Biochemist: The target is a DUF2225 domain-containing protein from Treponema, with this sequence: MYIKKKEEPQKAAKISFWSKDKKFICPVCNKEFEREELFQGRTSAGDLTDELHRLYVPTQRYGEVFPLIYSVGACPRCHLSLLWGDFQALKDDKKSIERLRNDEYNRKKAVEAIFPHYDVKRARNLLDGAAMYYLAILSYEKMDIGYSPTFKRAMLSVRLAWICNELERKIPGYHYDFVAQSFYKKALFFYGQTLVNETNGTEPVGNLGSYGPDVDFNYGYNGIIYMNAILEYKYGQTDDMNLRFKKFGENKRSIARIFGIGKSSKEKPGPLLNHARDLYDKLNKELHDANSIEADIEDDEDENGGEDS

The starting minibinder is: MTYKEQLEKAVEEVAKKEGKVTERQVRRFAVVLATTMFNDLSEDDELTMKELDEVKDEVLKALK

Predicted structure:
């Protein structure tokens, strides 16, 4: 009688490696650690969402791979977490280092409360990636404006919301969808503040190597304008509808400026322009519907006499 | 919006969607809000952990 051999569980195919040629020294606690990097060729690109998030198609060999979780590093001792390029930049900044050293207990406790049992030492999984993202948001909160911490927290917050949506899909019942909503609201706040700080010159973003929002493409400053508008549309407050519609009007005009630059010479608009056009149409519809309701009730002009948008 | 108002809103939304809300869900929402809110959105910057726990317990009691 032939008995079919049970298949042994296969080791997951390797998707990442530890870069042995480049060692990092934590500028806060001096712990030496290595960078975990994603191998090339382990992903199959899928759709781009209206949040400019690149989705990836699972494969039988590698399963689901989330490239964005590899963009941050975390010190294995004090859990300082940053975009990889900022570890070296921080080493001579004694003020930021002292604030970060004093925050070690707080960042560990805050992140453990939301992402229990995370581990920054092992080959990262999706939960570890989420935790490292939140560690990074908390770390940048303590850093000088020279690092562009407002924009970096905006970008990290929207990416963390995306990671939390994937966590909800994989382990439903732990309410990672509620966690995602919290970080979408943070992202909206920081994206809005980023635009204010650029306009008033207090924290310019013009020298950054990438504006994201995801890791697959750099959508530039126009990507920031778009992200602020789409996050407001999808995740903005709905308690004060007059304020909400005022923001929609402002965002519609900001998006229209994207259309006005360089549009006339292109044969095919890029993904940003396509999503911006779709959002513009959605904002127009919302404002048209609001004006129809307001006209039926009674038009009351209680503005301060400034120009309306 | 206050911590209490945000926690009550989250509980109400789950109750509408799922027909009921569990004590575990309320505790989860309370922890998430307490941890994430006070750096960016809070008018409640001065609340202590004890006060946050008291609000959570009020919401749990109201569910009965």
């Amino acid at each position: 009688m032939y008995i079919k051999k049970k298949e042994e569980p296969q080791k997951a195919a390797k998707i990442s490696f530890w870069s042995k040629d480049k060692k990092f020294i934590c500028p806060v606690c001096n712990k030496e650690f290595e960078r975990e990097e994603l191998f090339q060729g382990r992903t199959s690109a899928g759709d781009l969402t209206d949040e400019l998030h690149r989705l990836y198609v699972p494969t039988q060999r590698y399963g689901e791979v989330f490239p964005l979780i590899y963009s941050v590093g975390a010190c294995p001792r004090c859990h300082l977490s940053l975009l990889w390029g900022d570890f070296q930049a921080l080493k001579d900044d004694k003020k930021s280092i002292e604030r970060l050293r004093n925050d070690e207990y707080n960042r560990k406790k805050a992140v453990e409360a939301i992402f229990p049992h995370y581990d920054v030492k092992r080959a990262r999984n999706l939960l570890d990636g989420a935790a490292m993202y939140y560690l990074a948001i908390l770390s940048y909160e303590k850093m000088d404006i020279g690092y562009s911490p407002t924009f970096k927290r905006a970008m990290l917050s929207v990416r963390l919301a995306w990671i939390c949506n994937e966590l909800e899909r994989k382990i439903p019942g732990y309410h990672y969808d509620f966690v995602a909503q919290s970080f979408y609201k943070k992202a909206l706040f920081f994206y809005g503040q980023t635009l204010v700080n650029e306009t008033n010159g207090t924290e310019p973003v013009g020298n950054l190597g990438s504006y994201g929002p995801d890791v697959d493409f750099n959508y530039g400053y126009n990507g920031i304008i778009y992200m602020n508008a789409i996050l407001e549309y999808k995740y903005g407050q709905t308690d004060d509808m007059n304020l909400r519609f005022k923001k929609f009007g402002e965002n519609k005009r900001s998006i229209a400026r994207i259309f006005g630059i360089g549009k006339s010479s292109k044969e095919k608009p890029g993904p940003l322009l396509n999503h911006a056009r779709d959002l513009y149409d959605k904002l127009n519809k919302e404002l048209h519907d609001a004006n129809s309701i307001e006209a039926d009730i009674e038009d009351d002009e209680d503005e301060n006499g400034g120009e309306d948008s | 919006m206050t911590y209490k108002e945000q926690l009550e809103k989250a509980v109400e939304e789950v109750a509408k969607k799922e027909g009921k809300v569990t004590e575990r869900q309320v505790r989860r929402f309370a922890v998430v809000l307490a941890t994430t809110m006070f750096n960016d959105l809070s008018e409640d910057d001065e609340l202590t952990m004890k006060e946050l726990d008291e609000v959570k317990d009020e919401v749990l009691k109201a569910l009965k």

Structural biologist: All structures and outcomes here are computed by a model, and none is a measurement of binding.

Biochemist: What does V to Q at position 31 of the binder do?

Structural biologist: It ranks higher and becomes the best design so far. In the second helix, V31 touches only the target's A113. The longer, polar glutamine also reaches A110 and I114 and hydrogen-bonds to Y134, which plausibly explains the gain. The binder shifts, and its T35 trades A110 and I114 for F183 and hydrogen bonds to Y134 and K186.

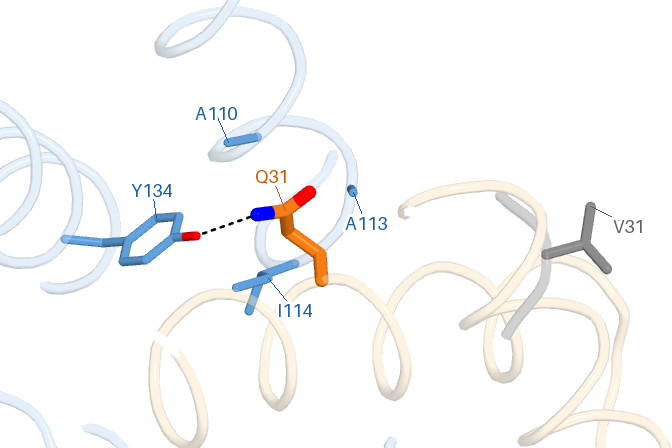
V to Q at position 31, with the old side chain gray, the new one orange, and target residues A110, A113, I114 and Y134 blue. Each close-up shows one of several predicted models, with close polar atoms joined by dashes; a bond that most other predictions lack is treated as absent in the text.

Biochemist: What about F to L at position 29, F to G at 38 and E to M at 58?

Structural biologist: Computed binding drops sharply, and the model cannot place the binder reliably. Beforehand, F29 lies against the target's H175 and F178, the backbone of loop residue F38 hydrogen-bonds to K186, and E58 in the third helix forms a salt bridge with K185. Any of the three substitutions could be responsible.

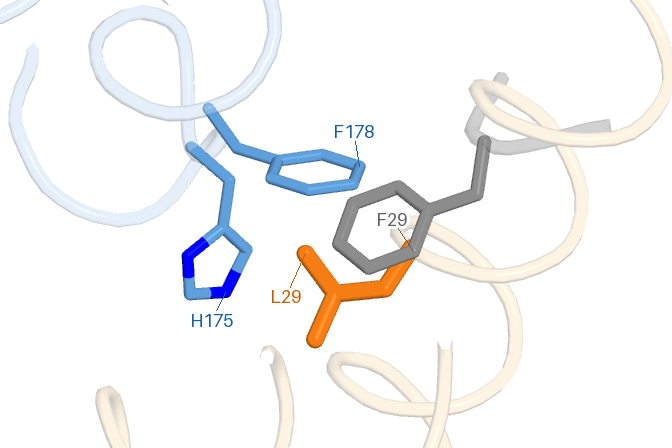
F to L at position 29, beside the target's H175 and F178.

Biochemist: And L to Y at position 33?

Structural biologist: That variant is far less likely to bind, by the model, and has no dependable pose. L33 rests on the target's F178, where a bulkier ring with a polar hydroxyl may not fit.

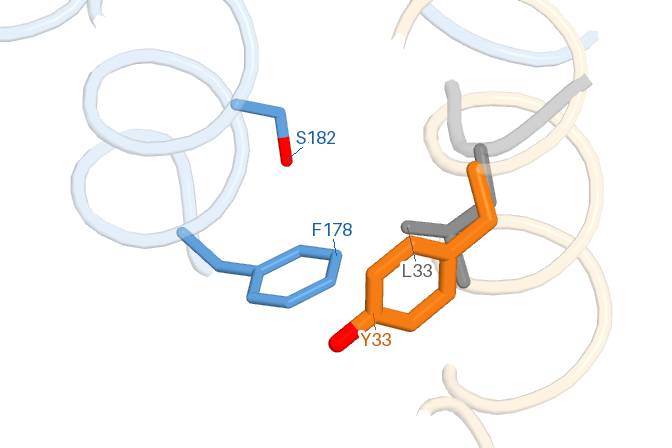
L to Y at position 33, near the target's F178 and S182.

Biochemist: How do D to S at position 40 and E to D at 58 fare?

Structural biologist: The modelled interface deteriorates badly. Serine removes a negative loop charge near the target's E141, which should relieve repulsion, but the shorter D58 loses the K185 salt bridge. Neither new residue holds a contact, and the binder shifts, taking its A62 off the target's F178. The two effects cannot be separated.

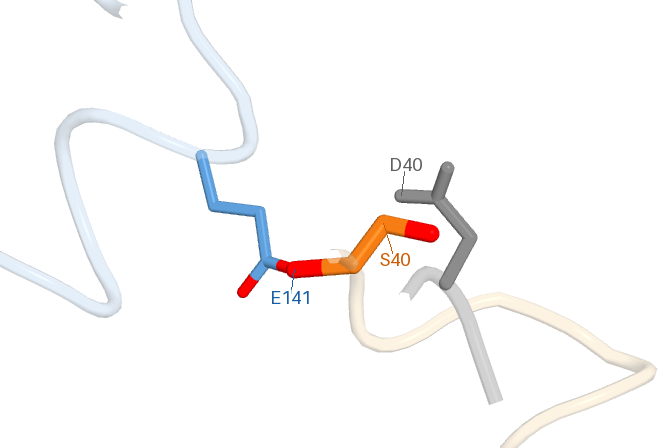
D to S at position 40, with the target's E141.

Biochemist: Take K to Q at position 4, Q to I at 31 and T to V at 36.

Structural biologist: Together they rank much lower, with no trustworthy placement. K4 in the first helix only grazes the target's N106. Isoleucine cannot make Q31's hydrogen bond to Y134, and valine removes the hydroxyl from T36, which sits against S182, F183 and K186. Losing those polar groups may matter.

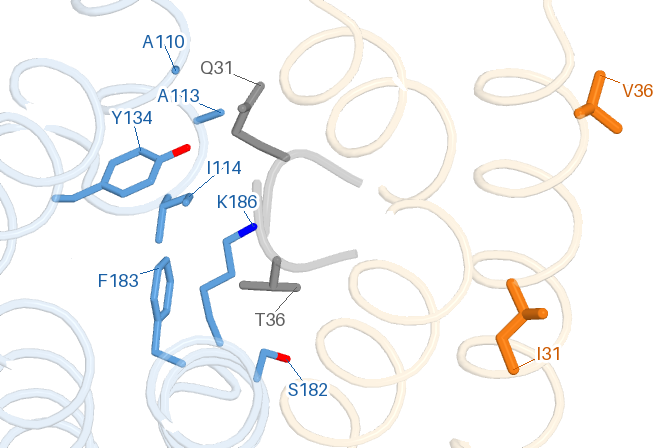
Q to I at position 31 and T to V at 36, overlaid on the earlier pose near the target's Y134, F183 and K186.

Biochemist: What comes of F to S at position 29 with T to M at 35?

Structural biologist: They are expected to hurt considerably. Serine merely brushes the target's G173, Y174 and H175, giving up the ring's contact with F178. Methionine loses T35's hydrogen bonds and lies among the hydrophobic I114, F115, L160, V179 and F183, with the binder docked differently. That greasy contact does not rescue the pair.

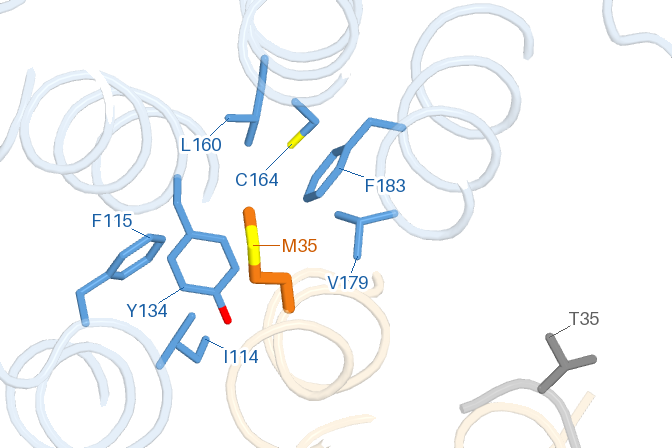
T to M at position 35, among the target's I114, F115, L160, V179 and F183.

Biochemist: And D to H at position 40, E to T at 58 and K to H at 61?

Structural biologist: Computed binding falls steeply, and the pose is uncertain. The substitutions remove the like charge near the target's E141, the acid pairing with K185 and a lysine that just skims D239. Those contacts do not identify a cause.

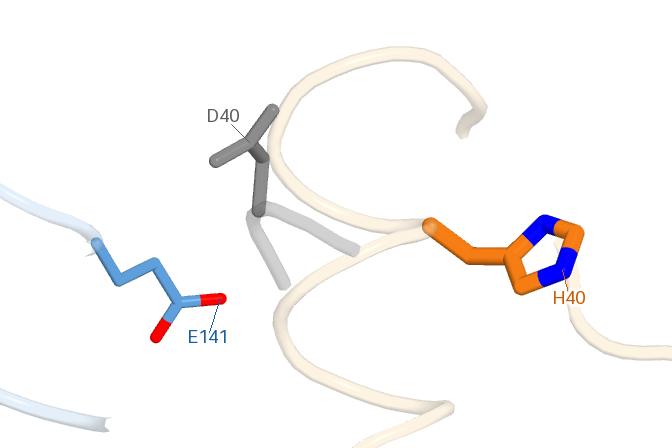
D to H at position 40, overlaid on the earlier pose near the target's E141.

Biochemist: What about T to L at position 36, F to E at 38 and E to Q at 43?

Structural biologist: This variant ranks far lower and finds no convincing pose. Leucine might crowd T36's place against the target's S182, F183 and K186, while glutamate might unsettle the loop whose backbone meets K186. E43 has no lasting contact to lose at this stage.

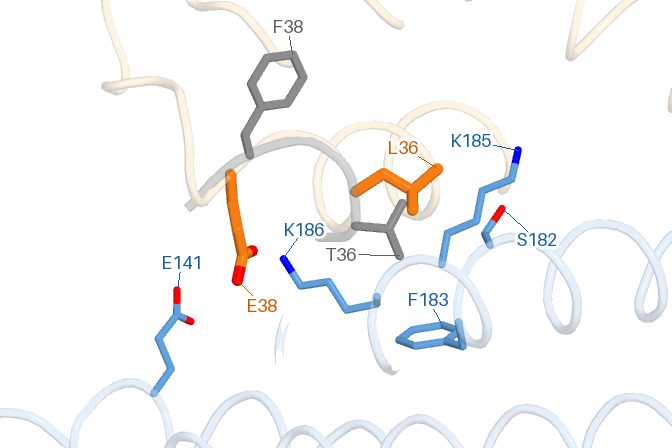
T to L at position 36 and F to E at 38, near the target's E141, F183 and K186.

Biochemist: What does F to R at position 29 do alone?

Structural biologist: By the model, binding becomes much less likely. Arginine still touches the target's F178 but loses H175. As the binder shifts, its K9 gains a salt bridge to D239, but its Q31 loses A110, I114 and Y134. I infer that the flat phenylalanine ring helps seat the whole helix.

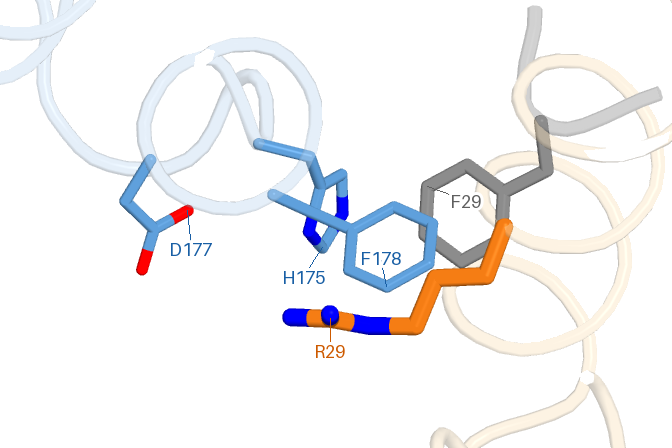
F to R at position 29, beside the target's H175, D177 and F178.

Biochemist: And T to A at position 36 with E to Q at 58?

Structural biologist: The modelled interface deteriorates severely, leaving no reliable pose. Alanine offers less surface to the target's S182, F183 and K186, and glutamine lacks the charge to pair with K185. Valine, leucine and alanine at 36 all accompany large losses, though always alongside other substitutions.

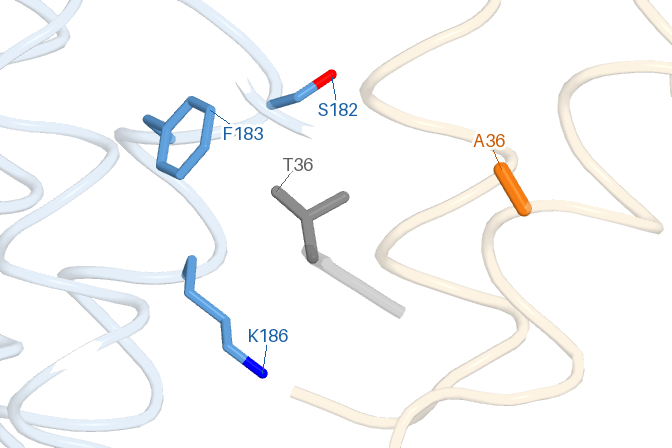
T to A at position 36, overlaid on the earlier pose by the target's S182, F183 and K186.

Biochemist: How about Q to V at position 31 with K to E at 61?

Structural biologist: Computed binding goes down. Valine again touches only the target's A113, and the binder's T35 slides back toward A110 and I114. E61 loses the lysine's faint contact with D239. The reversal supports glutamine at 31, although position 61 may contribute.

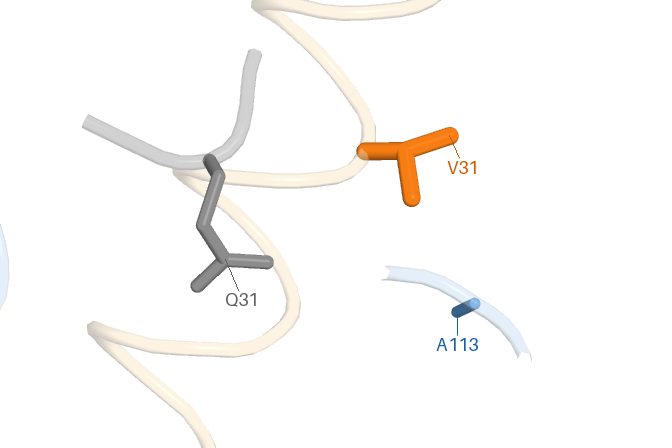
Q to V at position 31, beside the target's A113.

Biochemist: What happens with E to R at position 12 and M to F at 49?

Structural biologist: The pair is expected to help, and this is now the best design so far. These positions, in the first and third helices, make no consistent target contact before or after, so contacts do not explain the gain.

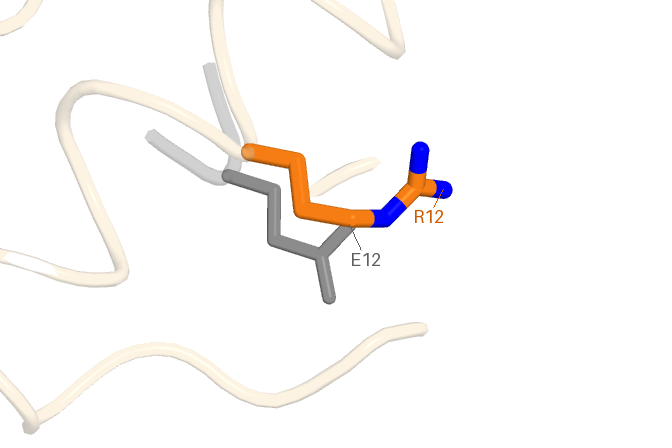
E to R at position 12, with no target residue close enough to draw.

Biochemist: And Q to S at position 25, L to K at 41 and E to N at 58?

Structural biologist: The modelled interface improves greatly, making this the best design so far. Q25 leans on the target's H175, whereas the small serine hydrogen-bonds to it. The binder's E18 also gains a hydrogen bond to H175, and its V14 meets F178, while its T35 loses the bond to K186 and A62 leaves F178. Position 41 stays out of steady contact, and N58 gives up the K185 salt bridge, so that bridge appears dispensable here. The first helix's added grip may explain the gain, but no substitution is isolated.

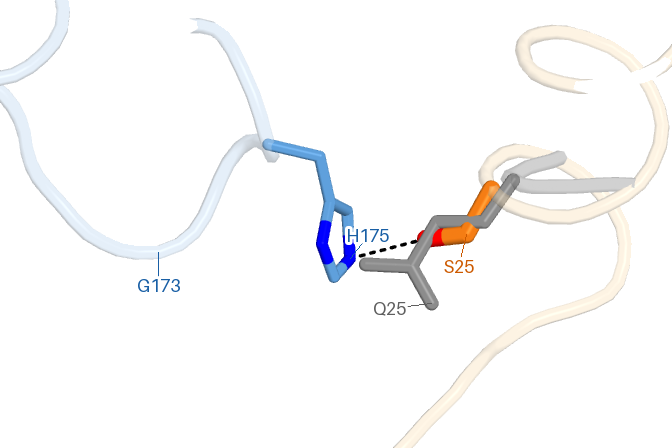
Q to S at position 25, near the target's G173 and H175.

Biochemist: What does T to W at position 35 do?

Structural biologist: It ranks lower. The large ring touches the target's Y134, I137, F183, K186 and F190 and hydrogen-bonds to E141, but threonine's bond to Y134 goes. Elsewhere, the binder's S25 loses its bond to H175, V32 loses F178 and T36 loses F183. The bulk seems to gain local contact at its neighbors' expense.

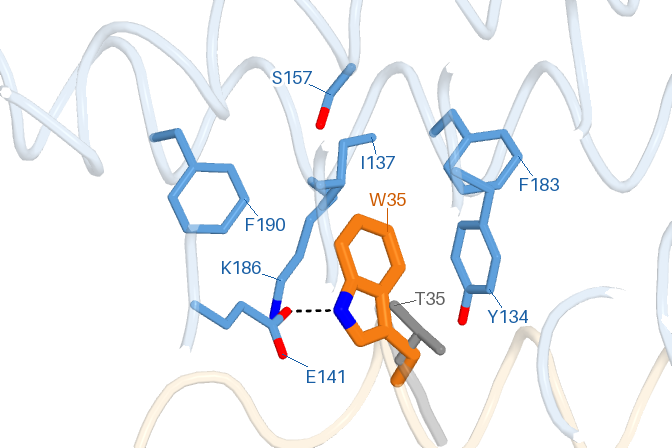
T to W at position 35, among the target's Y134, I137, E141, F183, K186 and F190.

Biochemist: And R to Q at position 24 with N to T at 39?

Structural biologist: They are expected to hurt. Q24 keeps arginine's contact with the target's P116 and adds a hydrogen bond to the A113 backbone. In the loop, T39 still touches F189 but loses asparagine's hydrogen bond to K186. That loss, or the missing charge at 24, could be the cost.

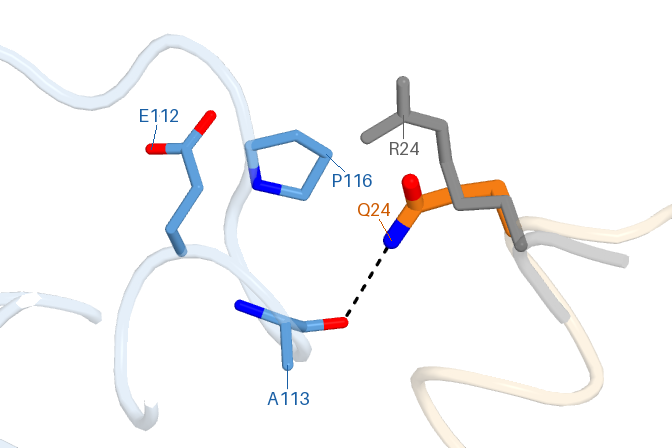
R to Q at position 24, near the target's E112, A113 and P116.

Biochemist: Which design comes out best overall?

Structural biologist: The one carrying R12, S25, Q31, K41, F49 and N58 ranks far above the start, with a confidently predicted interface. Its sequence is: MTYKEQLEKAVREVAKKEGKVTERSVRRFAQVLATTMFNDKSEDDELTFKELDEVKDNVLKALK

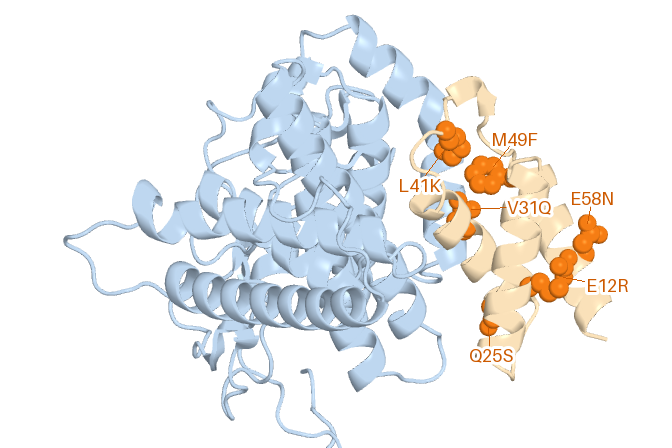
The final complex, with the target pale blue, the binder pale orange and side chains differing from the start as orange spheres.

Biochemist: What does this target want from a binder?

Structural biologist: The predictions favor a helix with hydrophobic F29, V32 and L33 covering the target's F178, joined by V14 from the first helix. Polar binder residues surround that core: S25 and E18 hydrogen-bond to H175, and R28 to the backbone of I114 and Y174. Q31 spans A110, A113 and I114, though its bond to Y134 is absent from the final model. Compact threonines suit 35, bonding to Y134, and apparently 36, against F183.

Farther along, the binder's N39 and F38 backbone hold K186, E43 pairs with R99 and K142, and F49 now rests on N106, K109 and A110. The predictions argue against arginine at 29, tyrosine at 33 and tryptophan at 35, and less certainly against replacing T36 or N39. Extra contacts at one position seem a poor trade when they dislodge the rest of the helix.